# Side-chain chemistry at a nanobody–glutaredoxin interface

The target was a glutaredoxin sequence from Bacillota: MNPAEIIIIADGEATACCTEAPDLHTQIRYLAQGLSLAYGDQLTVEFLDLRQAPDHPLVRQVQAEGRRLPLLIFNREVKFEGGIPLLALKTMLERAGIFPRNGGESR

The starting binder was a 115-residue nanobody (VHH): QVQLQESGGGLVQPGGSLRLSCAASGSISNVYRIGWYRQPPGKQREWVATINYFGGDKYADSVKGRFAISRDNAKNTVYLQMNDLKPEDTAVYYCNARGLINQSWGQGTQVTVSS

Predicted structure:
């Protein structure tokens, strides 16, 4: 089994603005954890906070290209930027033959 | 371009150990992930272990607790320590490096676990 690679890049310094909802960094971390739980060994999922890893090669590249965050890379291709729509992500995975391992997904 | 050279394969009895090495050269500053894959006889290549940019490691379920991936940044070398080897671990083992545009594969090293 060759797991697909998902790398999610976000800006962890979404400080001080405003909302009572979990901040974007927290939401993206939950997404990364949820993907790992739902898909198991079908995916390798990594979350990069651009503030924690400014020298990471992928962080350098997305900044040099002016890409909008948050951003998702699937198998070395940027598939989402400026937001990660959950339904579109699930559809992309299904089209790649990747399905949740158990019917009892976590919320 | 990244060039990878595996070494350390061989014949070993069940329960034995081997350490594979993957020496990387070339444009390695753009590499963000190195992993080991294996191809058992007559089967598709399968993932074994990955070490990320930060040194974090992940493993396929079939090798957890028996295999350990590690890195020596001074030598640009990644290791796969394989313990408690079983006949089903018999495969050609490939090193893989993922970078910004490309990924690179080594030529493979044969591991045979047989009594």
């Amino acid at each position: 089994m060759n797991p697909a690679e998902i790398i999610i890049i976000a800006d962890g310094e979404a400080t001080a603005c405003c909302t009572e909802a979990p901040d974007l960094h927290t939401q993206i971390r939950y997404l990364a954890q949820g993907l790992s739980l739902a898909y198991g060994d079908q995916l390798t999922v990594e979350f990069l906070d651009l503030r924690q890893a400014p020298d990471h090669p992928l962080v350098r590249q997305v900044q040099a290209e002016g890409r909008r965050l948050p951003l998702l890379i699937f198998n070395r291709e940027v598939k989402f930027e400026g937001g990660i729509p959950l339904l579109a992500l699930k559809t992309m995975l299904e089209r790649a033959g990747i399905f949740p391992r158990n019917g009892g997904e976590s919320r | 371009q990244v060039q990878l050279q595996e070494s350390g394969g061989g014949l070993v009895q069940p329960g034995g150990s081997l350490r594979l090495s993957c020496a990387a050269s070339g444009s390695i500053s753009n590499v963000y992930r190195i992993g080991w894959y294996r191809q058992p006889p007559g089967k598709q290549r399968e993932w074994v272990a990955t070490i990320n940019y930060f040194g974090g490691d992940k493993y396929a379920d079939s090798v957890k607790g028996r295999f350990a991936i590690s890195r020596d940044n001074a030598k640009n070398t990644v290791y796969l320590q394989m313990n408690d080897l079983k006949p089903e671990d018999t495969a050609v083992y490939y090193c893989n490096a993922r970078g910004l545009i490309n990924q690179s594969w080594g030529q493979g090293t044969q591991v045979t676990v047989s009594s």

In the starting model, the nanobody covered the target's strand residues Glu5, Ile7, Thr44, Glu46 and Leu48, the loop leading through His56 into a helix at Pro57 and Leu58, and the loop residue Arg76. Its framework lay against the target's N-terminus. Residues are numbered sequentially along each chain, without an antibody numbering scheme.

All structures and outcomes here came from computation, and no affinity was measured. Each step was made on the best design so far, the current lead, and compared with it.

## CDR2 and CDR3 contacts

Once N52T was in the sequence, predicted affinity was far lower. The binder's Asn52, in CDR2, had packed against the target's Glu46, and the threonine variant could not be placed reliably on the target. Threonine branches close to the backbone and lacks asparagine's amide, so it may have suited neither the loop's shape nor this acidic neighbor.

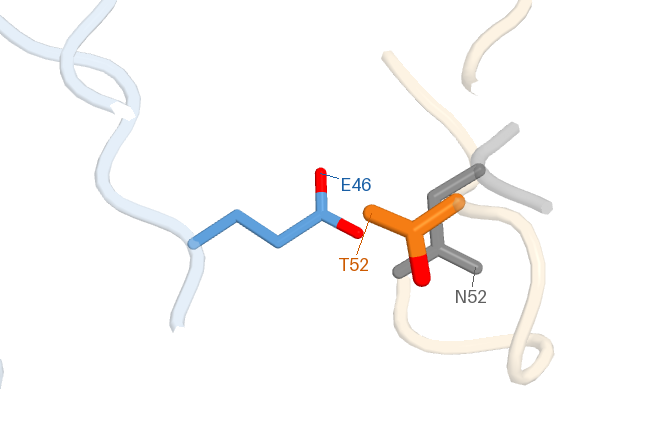
N52T beside the target's Glu46, with the old side chain in gray, the new one in orange and target residues in blue. These views use one predicted model apiece and draw its polar contacts as dashes; only those that persist from model to model count as bonds in the text.

The effect of L100Y was to reduce predicted binding sharply. Leu100, in the binder's CDR3, had rested on Pro57, Leu58 and Gln61 of the target helix. No dependable complex emerged with tyrosine, whose broad, rigid ring was perhaps harder to accommodate there than an aliphatic chain.

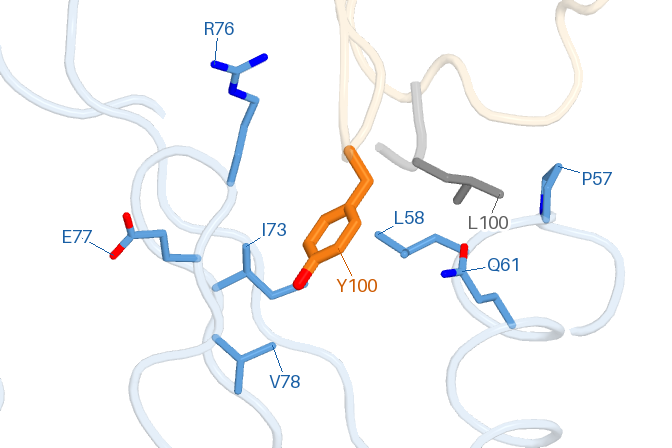
L100Y among target residues including Pro57, Leu58, Gln61 and Arg76.

With F54E in place, the modelled binder fell far short of the current lead. Its CDR2 residue Phe54 had covered the target's Leu48, Ala53 and His56, and the variant had no well-defined binding mode. Glutamate probably both removed hydrophobic packing and brought a charge to a largely nonpolar patch near the target's Glu46.

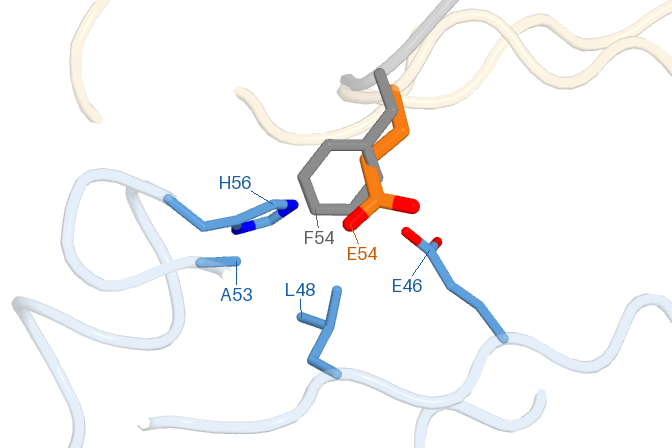
F54E with the target's Glu46, Leu48, Ala53 and His56.

## CDR1 and the flanking positions

When S29T was made, predicted binding stayed about the same. The binder's Ser29, in CDR1, had only grazed the target's Pro57, whereas Thr29 formed a backbone hydrogen bond to the target's Arg60. Such a bond requires no particular side chain and brought no evident advantage, so serine was retained.

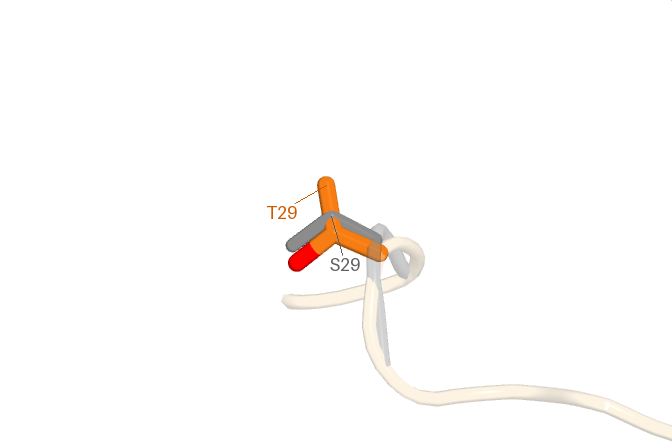
S29T, with no target residue near enough to be drawn.

The next step evaluated Y32R and gave a far looser predicted binder than the current lead. Tyr32, in CDR1, had hydrogen-bonded to the target's Glu5 while packing against Glu5, Ile7, His56, Pro57 and Leu58. Arginine might in principle pair with Glu5, but the complex became uncertain. The likely loss was the ring, which had linked strand and helix across mostly hydrophobic surface.

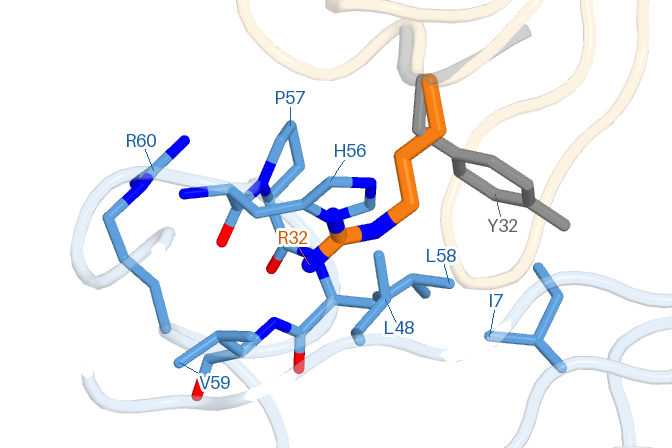
Y32R laid onto the earlier design's pose, near target residues including Ile7, His56, Pro57 and Leu58.

The binder bearing Q103E was predicted to hold the target better and became the current lead. This CDR3 position made only glancing contact with the target's Arg76, both before and after, so direct contacts did not explain the gain. Longer-range attraction between the new carboxylate and Arg76 was one possibility.

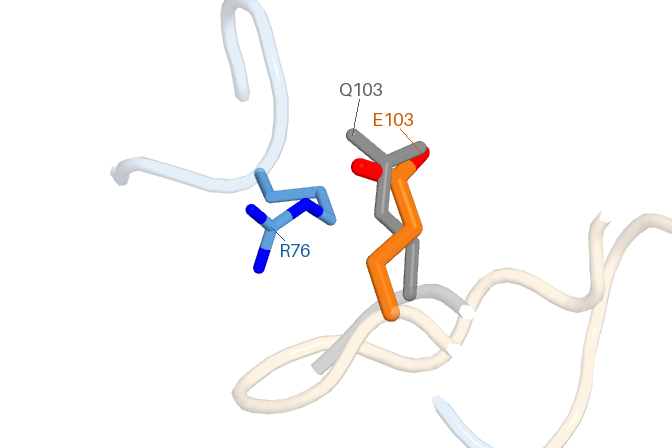
Q103E near the target's Arg76.

Once Y53N was introduced, computed affinity dropped steeply. The binder's Tyr53, in CDR2, had hydrogen-bonded to the backbone of the target's Asp55 and lain against His56 and Pro57. The variant found no convincing placement. Asparagine can form hydrogen bonds, but it was presumably too short to reach that backbone and too small to replace the ring.

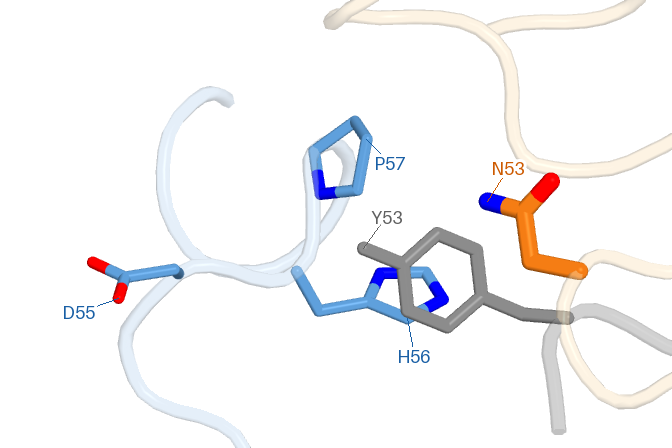
Y53N with the target's Asp55, His56 and Pro57.

## CDR3 between the helix and Arg76

What L100E did was weaken predicted binding severely. In the current lead, the binder's Leu100 packed on the target's Leu58, Gln61 and Arg76 and made a backbone hydrogen bond to Arg76. With glutamate, the arrangement of the two proteins was unresolved. A carboxylate on a short chain was probably a poor partner for Leu58, despite the arginine nearby.

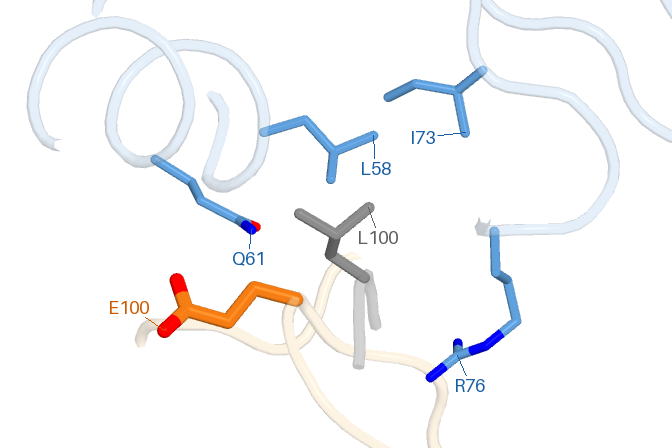
L100E with the target's Leu58, Gln61, Ile73 and Arg76.

With I34M/L100R in place, the binder was predicted to outbind the current lead, and both edits were carried forward. Position 34, in CDR1, had no persistent target contact as either residue. Arg100 kept the packing on the target's Leu58 and the backbone bond to Arg76, gave up the packing on Gln61 and Arg76, and gained a salt bridge to Glu65, though it also approached the like-charged Arg67.

Arginine's long aliphatic stem could plausibly stand in for leucine while its tip reached an acid, a combination neither tyrosine nor glutamate offered. Because the edits came together, however, the gain could not be assigned to either alone.

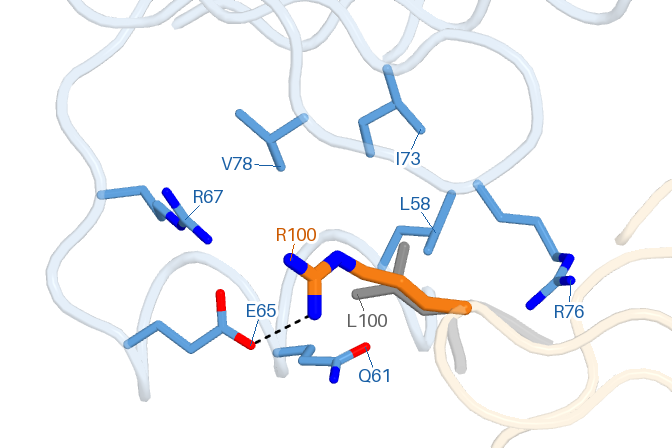
L100R among target residues including Leu58, Glu65, Arg67 and Arg76.

When R98T/G99M was made in CDR3, modelled binding went down steeply. The binder's Arg98 had formed a salt bridge with the target's Glu5 and packed on both Glu5 and Arg76, despite sharing the latter's charge. Thr98 kept only the packing on Arg76, which position 99 merely brushed as either residue. Losing Glu5 was a plausible cause, but replacing a flexible glycine could also have strained the loop.

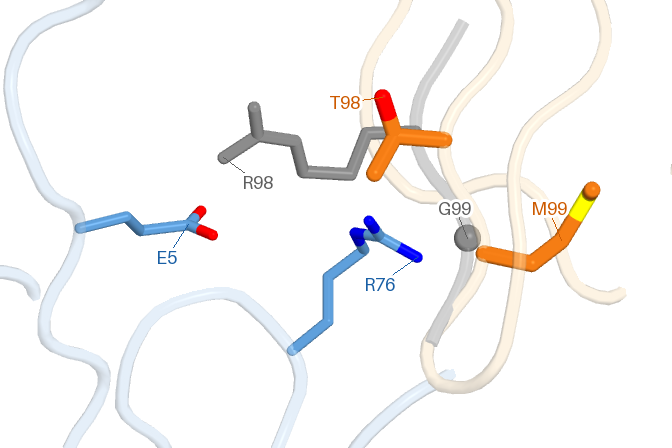
R98T/G99M with the target's Glu5 and Arg76.

## CDR2 and the periphery

Evaluation of F54N yielded a looser predicted binder than the current lead. The phenylalanine's packing on the target's Leu48, Ala53 and His56 disappeared, and asparagine made no lasting contact in its place. Since a neutral polar residue also cost predicted binding, the earlier result with glutamate probably reflected lost hydrophobic surface as well as added charge.

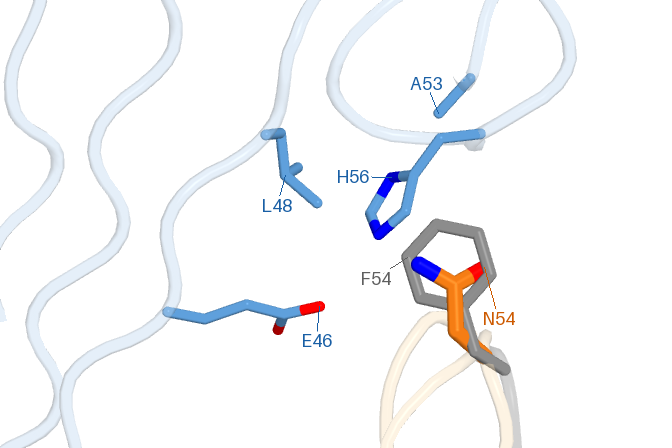
F54N with the target's Glu46, Leu48, Ala53 and His56.

The binder bearing E103D was predicted to bind less well than the current lead. Yet Asp103 formed a salt bridge with the target's Arg76, and the framework's Asp61 gained a backbone hydrogen bond to the target's Asp41. Elsewhere, the binder's Phe54 lost its packing on His56, Arg98 lost its packing on Arg76, and Ser29 lost the backbone bond to Arg60 that it had by then acquired. The shorter acid may have secured its salt bridge at the expense of the wider fit.

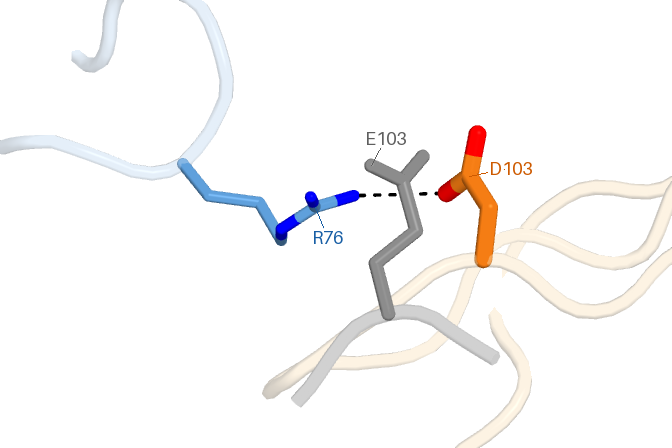
E103D beside the target's Arg76.

Once N102S was in the sequence, predicted affinity was essentially unchanged, and the edit was not kept. Asparagine and serine both made only marginal contact with the target's Arg76, suggesting that this CDR3 position depended little on which small polar residue it held.

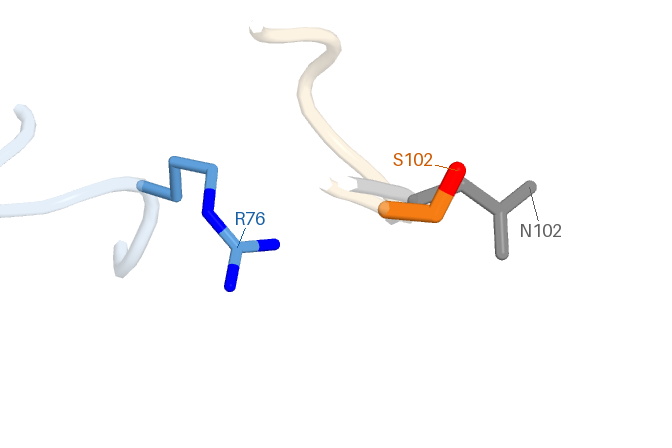
N102S near the target's Arg76.

The effect of N30S/N102S was to leave predicted binding much as it was, so the current lead stood. In CDR1, Asn30 had skimmed the target's Pro57 and Arg60, and Ser30 skimmed only Pro57, while Ser102 again lay at the fringe of Arg76. The backbone bond from the binder's Ser29 to Arg60 vanished without evident cost, implying that it contributed little.

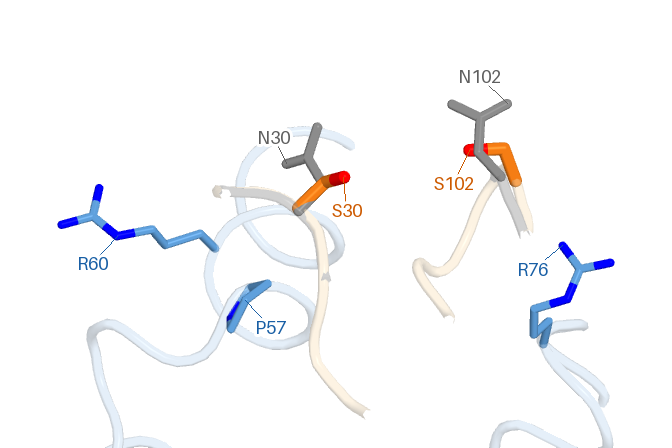
N30S/N102S with the target's Pro57, Arg60 and Arg76.

## The loops around Glu5 and Pro57

With R98K/R100L in place, the binder was predicted to underperform the current lead by a wide margin. Lys98 packed on the target's Arg76 but no longer engaged Glu5. Leu100 lost the Glu65 salt bridge and the backbone bond to Arg76, packing instead on Leu58, Gln61, Ile73, Arg76 and Val78. The binder's Arg33 gained a salt bridge to Glu46, and its Gly99 a backbone bond to Arg76, but these did not compensate.

Positive charge alone had thus not preserved the Glu5 pairing, perhaps because lysine lacks arginine's reach and broad guanidinium group. The two edits' shares of the loss remained unknown.

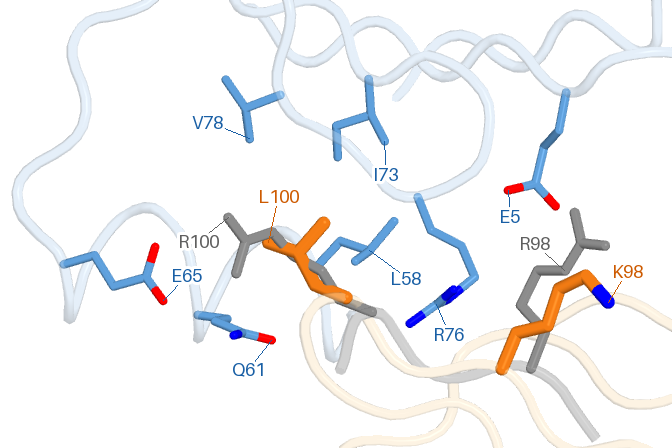
R98K/R100L among target residues including Glu5, Leu58, Glu65 and Arg76.

When V31W was made in CDR1, computed binding fell sharply. Tryptophan, like valine, scarcely met the target's Pro57, so its bulk added no useful packing. Meanwhile, the binder's Tyr32 lost its packing on Pro57, and Ser29 lost its bond to Arg60. The large ring may have disturbed the loop that positioned Tyr32.

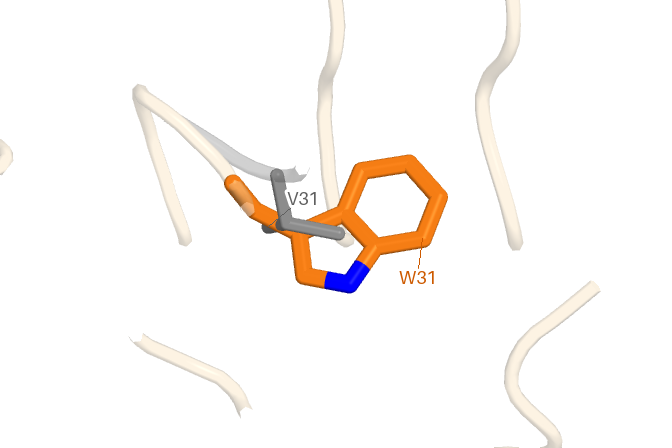
V31W, with no target residue within drawing range.

The step evaluating R98E produced a far looser predicted binder than the current lead. The salt bridge to the target's Glu5 and the packing on Glu5 and Arg76 were lost, Glu98 made no stable contact, and the nanobody adopted a different pose. Charge reversal probably turned attraction to Glu5 into repulsion. This single edit showed that position 98 mattered in its own right.

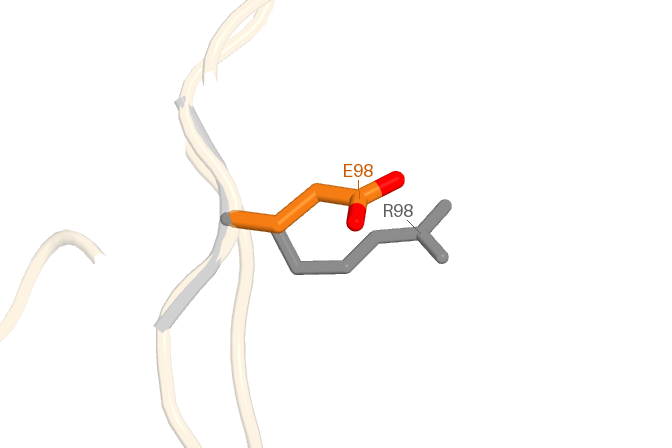
R98E, with the old binder laid onto the new pose and no target residue close enough to be drawn.

## What the target asks of a binder

The best design overall carried I34M/L100R/Q103E: QVQLQESGGGLVQPGGSLRLSCAASGSISNVYRMGWYRQPPGKQREWVATINYFGGDKYADSVKGRFAISRDNAKNTVYLQMNDLKPEDTAVYYCNARGRINESWGQGTQVTVSS

It was predicted to bind far better than the starting nanobody, although its modelled interface was only moderately confident.

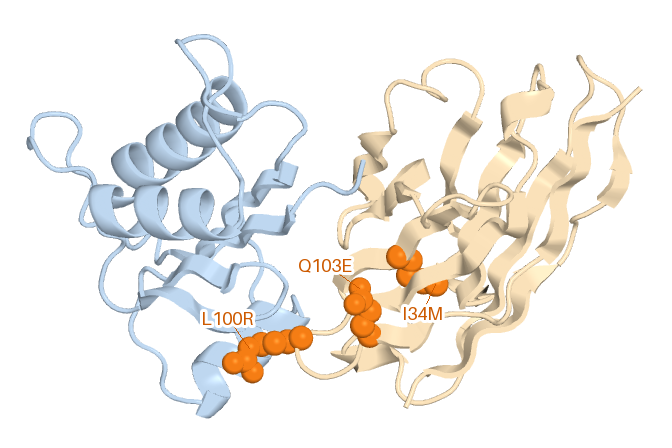
The whole final complex, with the target in pale blue, the binder in pale orange and the side chains that differ from the start as orange spheres.

The predictions favored keeping the binder's aromatic residues: Tyr32 across the target's Glu5, Ile7 and His56–Leu58, Tyr53 against the Asp55–Pro57 stretch, and Phe54 over Leu48, Ala53 and His56. Asn52 was preferred to threonine beside Glu46. Binder arginines suited the target's acids, with Arg98 and the untested Arg33 pairing with Glu5. Arg100, introduced together with Met34, covered Leu58 and reached Glu65. Glutamate was preferred at binder position 103, near Arg76, while conservative edits at 29, 30 and 102 made little difference.

The predictions argued against exchanging the binder's contacting rings for charged or small polar side chains, placing acids at its positions 98 or 100, and adding bulky aromatics at 31 or 100. They also disfavored gaining a peripheral salt bridge when established packing was lost along with it.